Biochemist: The target is a calponin-homology (CH) domain-containing protein from Clupeocephala, possibly just one domain of it. Our starting design is a 90-residue minibinder.

Target: MFSKPTPFSDSKPVRENTKTAESKPKLRRSQSFGISSASSIKQLLLEWCCSKTIGYQHIDIHNFSSSWTDGMAFCALVHSFFPTEFDYNELNPAHHKHNLDLAFTTAEEKADCIRLIEVDDMMAMGKNPDPMCVFTYVQSLYNHLRRFE

Starting binder: EEEEIEEEIEEINELLRELRARRDRYRDILRPLYQRLWYLVEYGRGPGVFEEIEEVLRRIDEIDELEREARRMIRELERRRRELRRRLRQ

Where is the site?

Structural biologist: It spans target helices and loops, with nonpolar residues such as I41, I114, M132 and F135 alongside charged ones such as K42 and E108. Two binder helices lie against it. Every structure and outcome here is computed, with binding inferred from how modelled interfaces score. Each round mutates the binder and compares it with the reference, the best design so far.

Biochemist: What does L37A do?

Structural biologist: It gives a large predicted loss. L37, on the binder's first helix, rests against target F135 and Q139, and the alanine variant has no reliable placement. Alanine is probably too short to cover that surface.

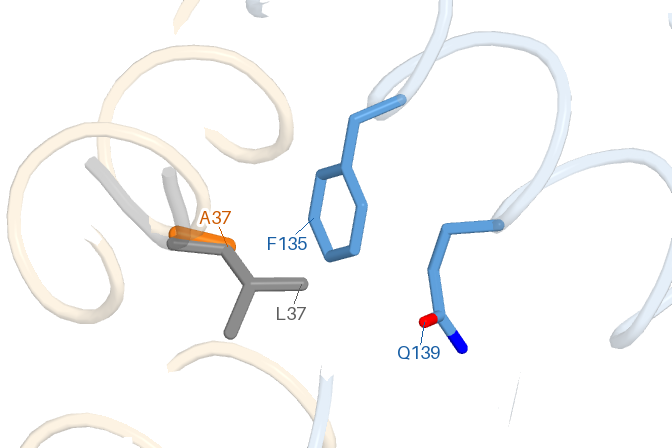
L37A beside target F135 and Q139, with the old side chain gray, the new one orange and target residues blue. Throughout, dashed lines are the polar contacts of just the one model drawn; a bond that most other predictions lack is treated as absent in the text.

Biochemist: And D64K with R71K?

Structural biologist: Predicted affinity decreases sharply. On the second helix, D64 hydrogen-bonds to target H144 and R71 forms a salt bridge with target E108. The variant cannot be positioned with confidence. Reversing the charge at 64 may be responsible, but the two effects are inseparable.

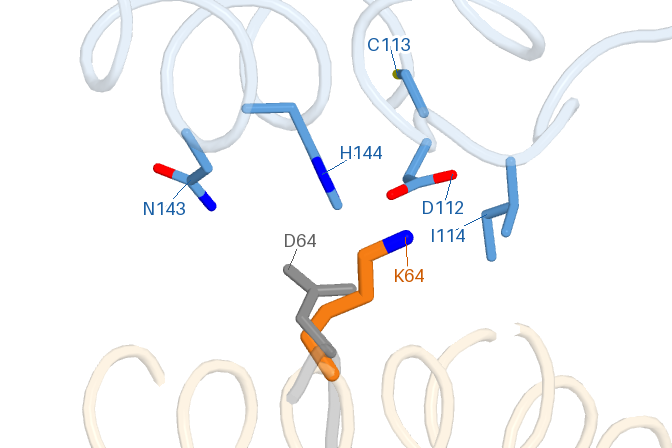
D64K, overlaid on the earlier pose, near target N143 and H144.

Biochemist: How about V41R and E42W?

Structural biologist: That pair is far inferior by the score, and its pose is uncertain. Binder V41 touches target I41 and K42, while binder E42 pairs with that same lysine. Adding a positive charge there while removing a negative one plausibly spoils the match.

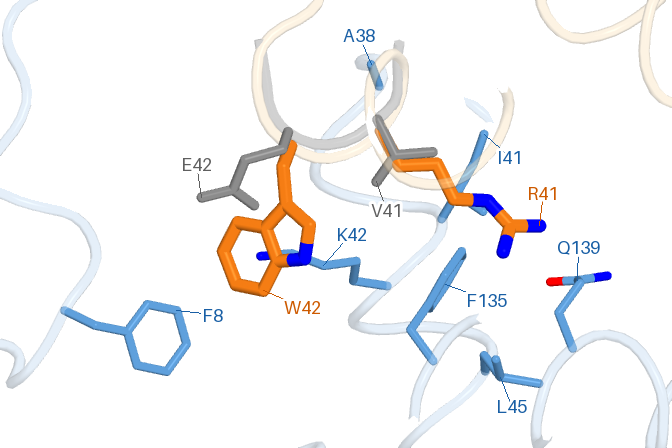
V41R and E42W, overlaid on the earlier pose, near target I41, K42 and F135.

Biochemist: What about D64S?

Structural biologist: It is a predicted loss, with no dependable pose. Serine can hydrogen-bond, but it is shorter than aspartate and uncharged, so it may fail to hold target H144.

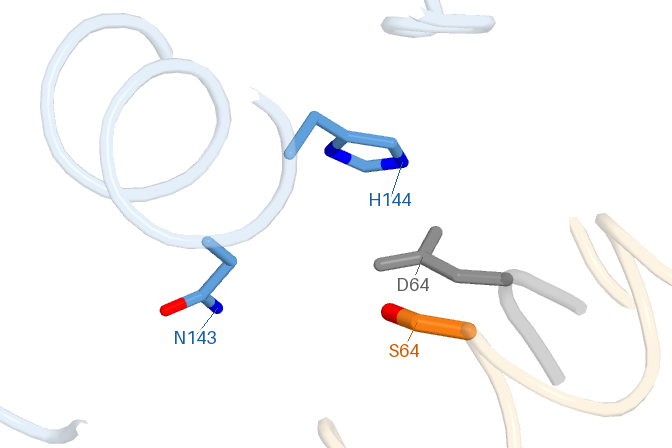
D64S beside target N143 and H144.

Biochemist: And Y43I?

Structural biologist: Predicted affinity decreases, and the binder's placement becomes doubtful. Y43, on the first helix, has no consistent contact with the target, so the contacts don't explain this.

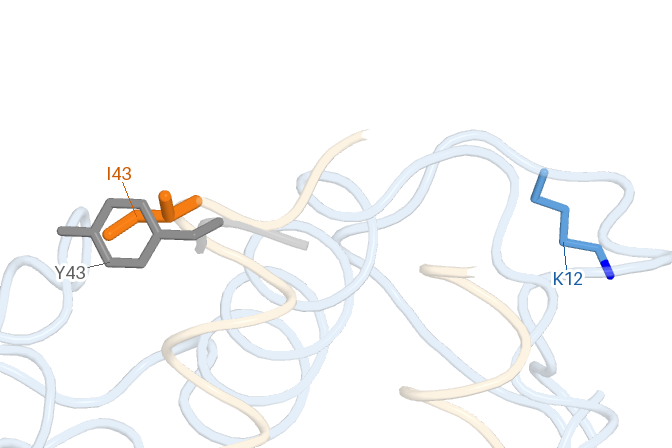
Y43I with target K12.

Biochemist: What happens with E42P, D64Y and E67A together?

Structural biologist: The predicted loss is large, and no trustworthy pose emerges. The original side chains meet target K42, H144 and I114, respectively. Three acids disappear at once, and proline can disrupt a helix, so no single cause stands out.

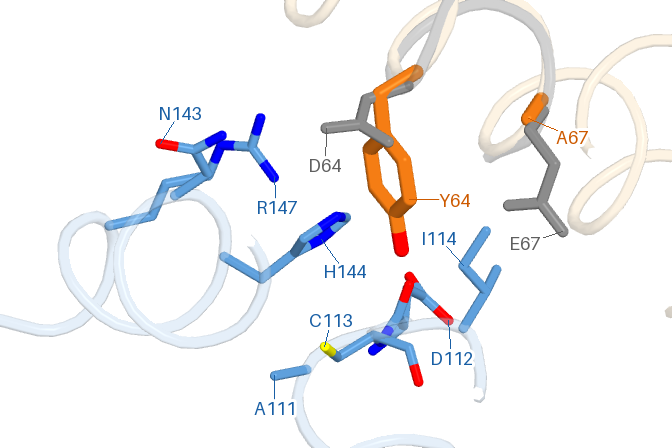
D64Y and E67A, overlaid on the earlier pose, near target I114, H144 and R147.

Biochemist: How does A70V fare?

Structural biologist: It is superior by the score and becomes the reference. Neither residue at this second-helix position steadily touches the target, although binder R27 gains a salt bridge with target E118. Any benefit is presumably indirect, perhaps through packing within the binder.

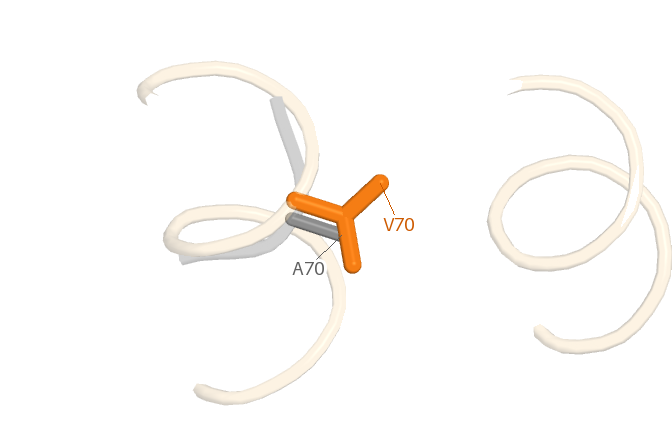
A70V, with no target residue close enough to draw.

Biochemist: And Y34K, Q35M and E54D?

Structural biologist: Predicted affinity decreases steeply, leaving no credible pose. Binder Y34 lies against target L116, T136, Q139 and S140 and hydrogen-bonds to N143. Binder Q35 touches target M132, while E54 has no regular partner. Losing the well-connected ring is my main suspicion, though it is not isolated.

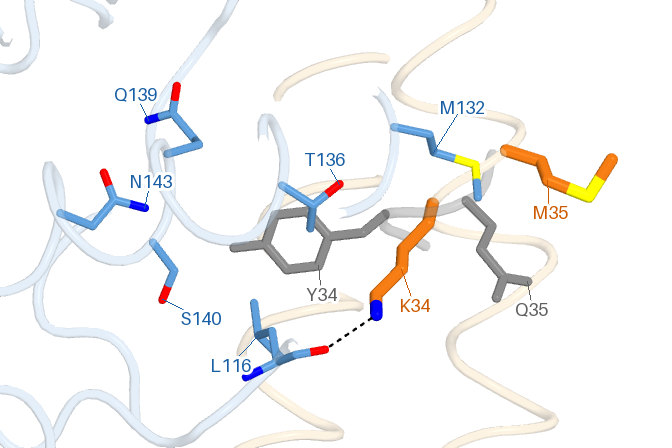
Y34K and Q35M near target L116, M132, Q139 and N143.

Biochemist: What comes of W38Y, Y39R and R71Q?

Structural biologist: A predicted gain, and all three carry forward. Tyrosine at 38 keeps tryptophan's contacts with target P131, M132 and F135 but loses K42, and R39 newly reaches M132. Q71 gives up the salt bridge to target E108 and lies against D112 and I114. Elsewhere, binder R23 meets target I114, R31 meets L116, and E67 hydrogen-bonds to H144. No one mutation can take the credit.

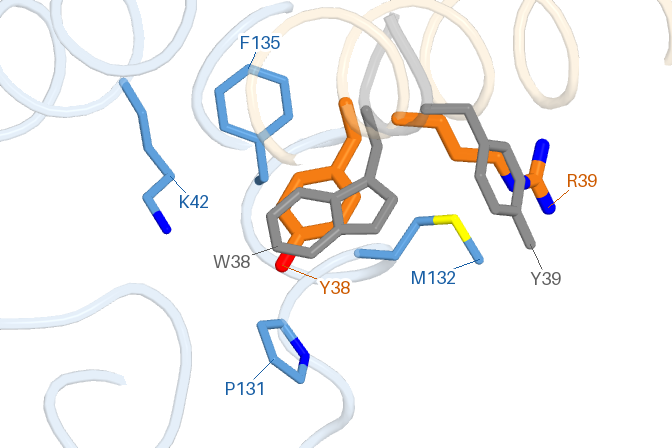
W38Y and Y39R near target K42, P131, M132 and F135, with the old binder overlaid on the new pose.

Biochemist: What does E67I do?

Structural biologist: Predicted affinity increases, making this the new reference. Isoleucine loses glutamate's hydrogen bond to target H144 but stays against I114, where a nonpolar partner likely fits better than an acid. Binder R23 also gains a salt bridge to target E108, R27 bonds to the backbone of R115, and L30 reaches L116.

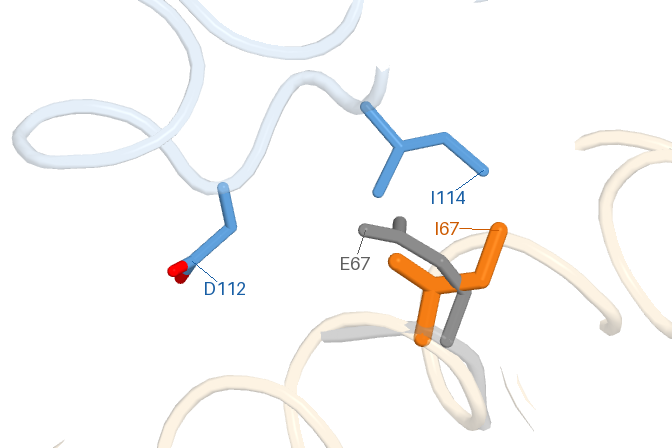
E67I near target D112 and I114, with the old binder overlaid on the new pose.

Biochemist: And R23A?

Structural biologist: It is inferior by the score. R23, on the first helix, pairs with target E108 and leans on I114, whereas alanine only grazes I114. The pose shifts, and binder R27 and Q71 lose their hydrogen bonds to the target backbone. Arginine seems to help hold this end in place.

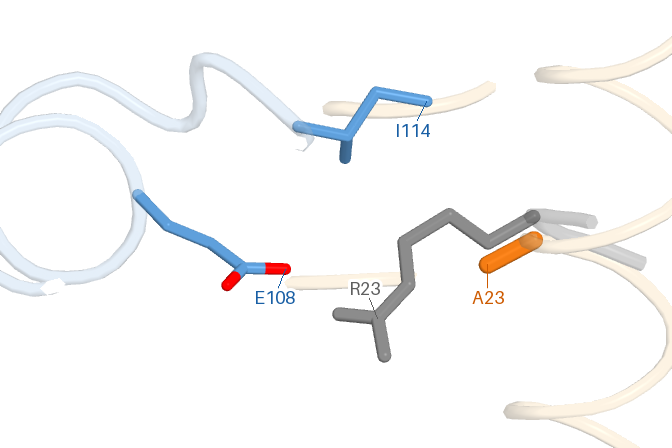
R23A beside target E108 and I114.

Biochemist: How about L30N with Q71Y?

Structural biologist: They bring a predicted gain, and both join the reference. N30 gives up leucine's contact with target L116. Q71 touches target D112 and bonds to the backbone of E108, while Y71 covers E108, D112 and I114 and hydrogen-bonds to E108. Binder R68 and R75 also gain hydrogen bonds, to target H144 and the E108 backbone. The broader ring is a plausible contributor, but the mutations come as a pair.

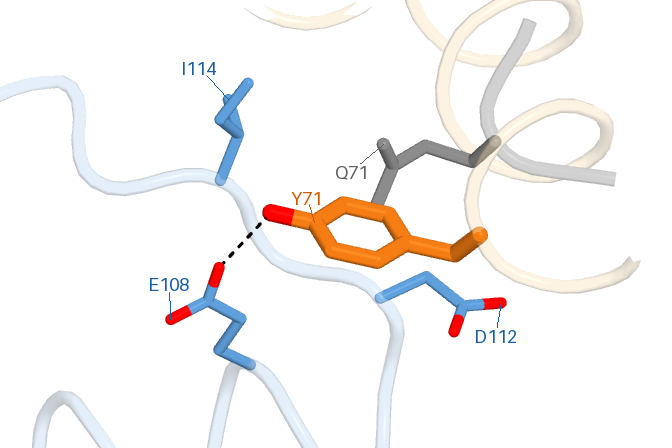
Q71Y beside target E108, D112 and I114.

Biochemist: And Y34D with G46E?

Structural biologist: The variant is much inferior by the score and cannot be placed reliably. Aspartate is too small to span target L116 through N143 as tyrosine does. G46 has no steady target contact, but replacing a glycine could also strain its loop.

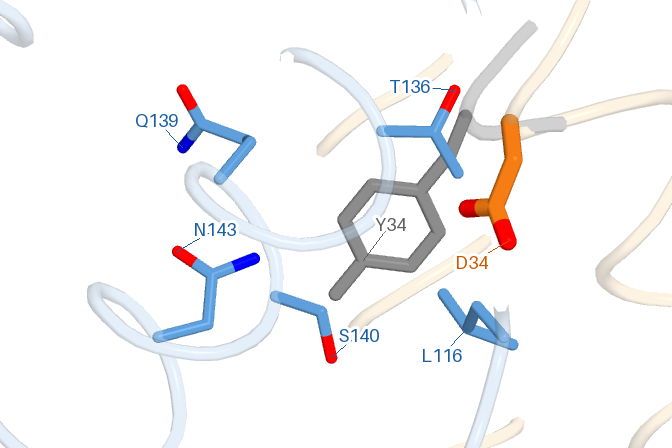
Y34D, overlaid on the earlier pose, near target L116, T136, Q139 and N143.

Biochemist: What about R23Y?

Structural biologist: Predicted affinity decreases. Tyrosine keeps the contact with target I114 but loses the E108 salt bridge, and binder R68 lets go of target H144. A new bridge from binder R27 to target E118 does not compensate. Together with R23A, this suggests that the charge matters as well as the bulk.

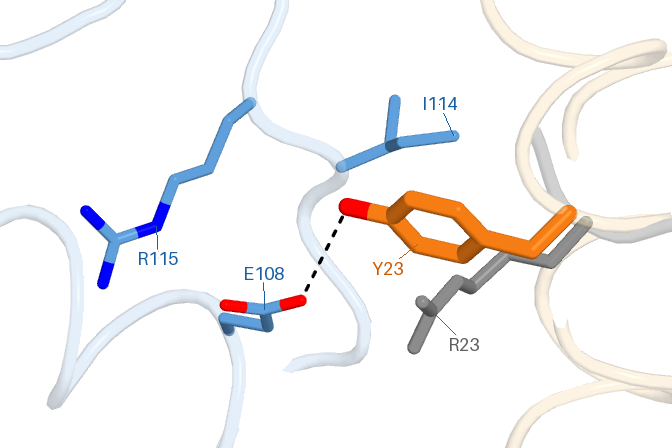
R23Y near target E108, I114 and R115, with the old binder overlaid on the new pose.

Biochemist: How do Y34E and D64P fare?

Structural biologist: They give a heavy predicted loss and an unresolved pose. Both the ring that bonds to target N143 and the aspartate that holds H144 are gone, and proline lands within a helix. Any of these could contribute.

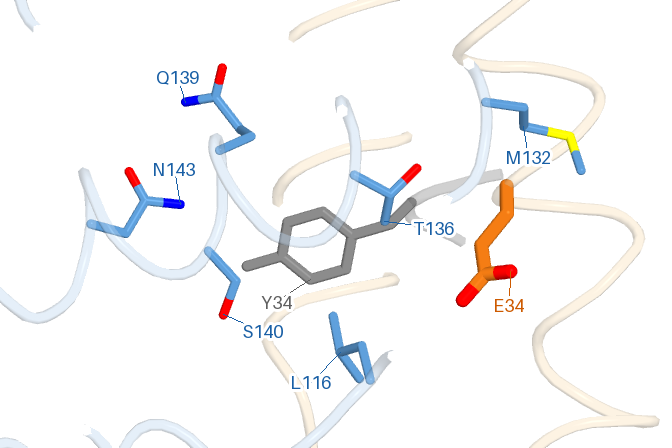
Y34E among target L116, T136, Q139, S140 and N143.

Biochemist: And V41A?

Structural biologist: Predicted affinity is essentially unchanged, so the reference stays. Alanine still touches target I41 and K42, and binder Y38 now reaches that lysine too. A small side chain appears sufficient here.

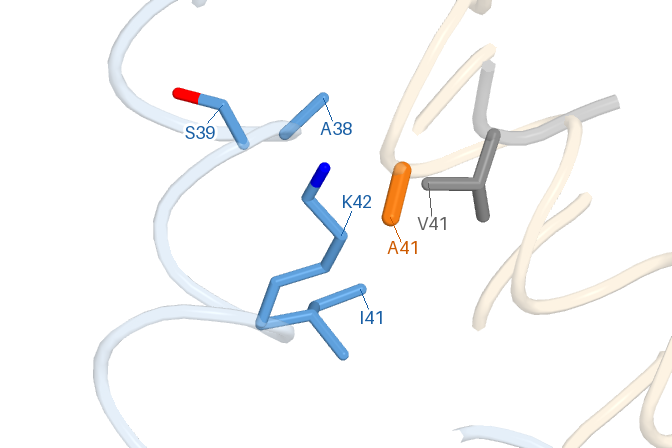
V41A near target A38, I41 and K42.

Biochemist: What does G48P do?

Structural biologist: It is about level by the score and is not kept. Neither residue makes lasting contact with the target, and the binder's loop seems to tolerate proline at this position.

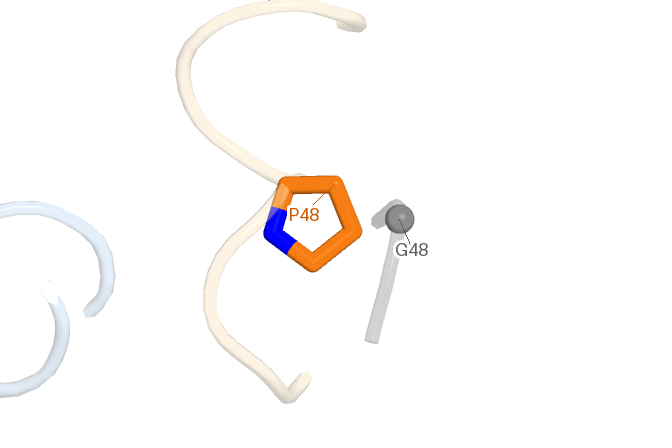
G48P, with no target residue near enough to show.

Biochemist: And R31M, Q35A and R45W?

Structural biologist: Together they are a predicted loss. M31 still touches target L116 but lacks arginine's hydrogen bond to its backbone, and A35 hardly reaches target M132. Loop position 45 has no steady contact either way. The thinner first-helix contacts may outweigh new hydrogen bonds from binder R27 and D64, to the target's R115 backbone and N143.

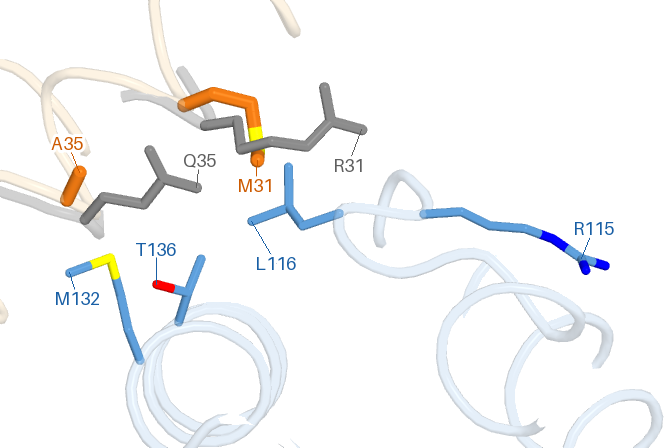
R31M and Q35A near target R115, L116 and M132.

Biochemist: What about Y71V?

Structural biologist: Predicted affinity decreases. Valine keeps only target D112, giving up I114 and the contact and hydrogen bond with E108. Binder R23 loses its E108 salt bridge too. This single change supports a role for tyrosine's reach and hydroxyl.

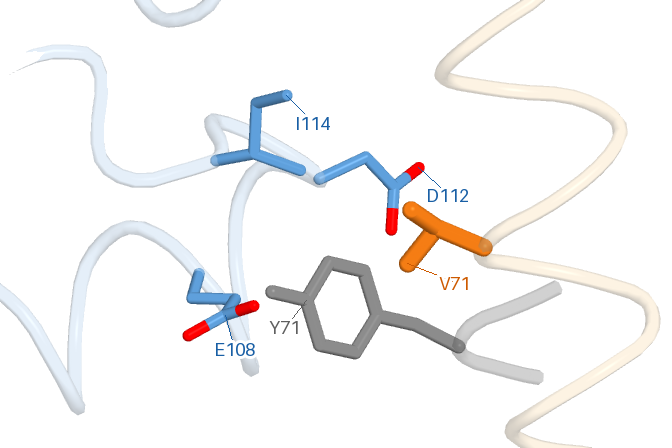
Y71V beside target E108, D112 and I114.

Biochemist: Which design comes out best overall?

Structural biologist: The one carrying L30N, W38Y, Y39R, E67I, A70V and R71Y. It is far superior to the start by the score, and its interface is predicted with confidence.

Final binder: EEEEIEEEIEEINELLRELRARRDRYRDINRPLYQRLYRLVEYGRGPGVFEEIEEVLRRIDEIDELIREVYRMIRELERRRRELRRRLRQ

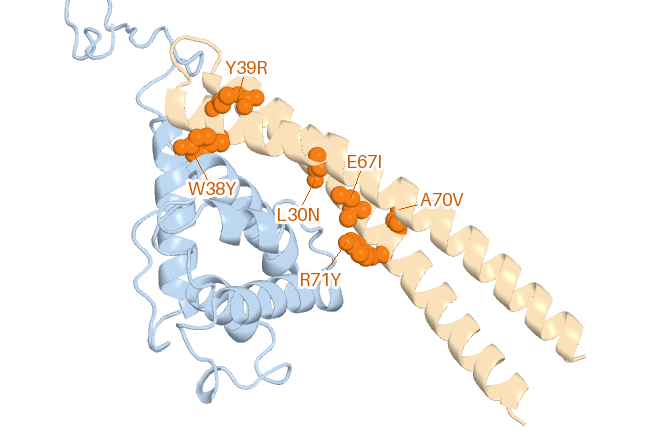
The final complex, with the target pale blue, the binder pale orange and side chains that differ from the start as orange spheres.

Biochemist: So what does this target want from a binder?

Structural biologist: On the first helix, the predictions favor leucine at 37 against target F135 and an aromatic at 38 over P131, M132 and F135. They favor arginine at 23 for target E108, while 41 can stay small. Y34, R31, Q35 and E42 also look worth keeping, though each is changed only alongside other mutations.

On the second helix, they favor aspartate at 64 for target H144, nonpolar isoleucine at 67 against I114, and tyrosine at 71 across E108, D112 and I114. Binder R68 and R75 add polar contacts nearby. Away from the interface, valine is preferred to alanine at 70, and tyrosine to isoleucine at 43.

The predictions argue against shrinking 23, 37 or 71, removing the charge at 23, or replacing D64. Less directly, they caution against a charged residue at 34, a positive charge facing target K42, and proline inside either helix.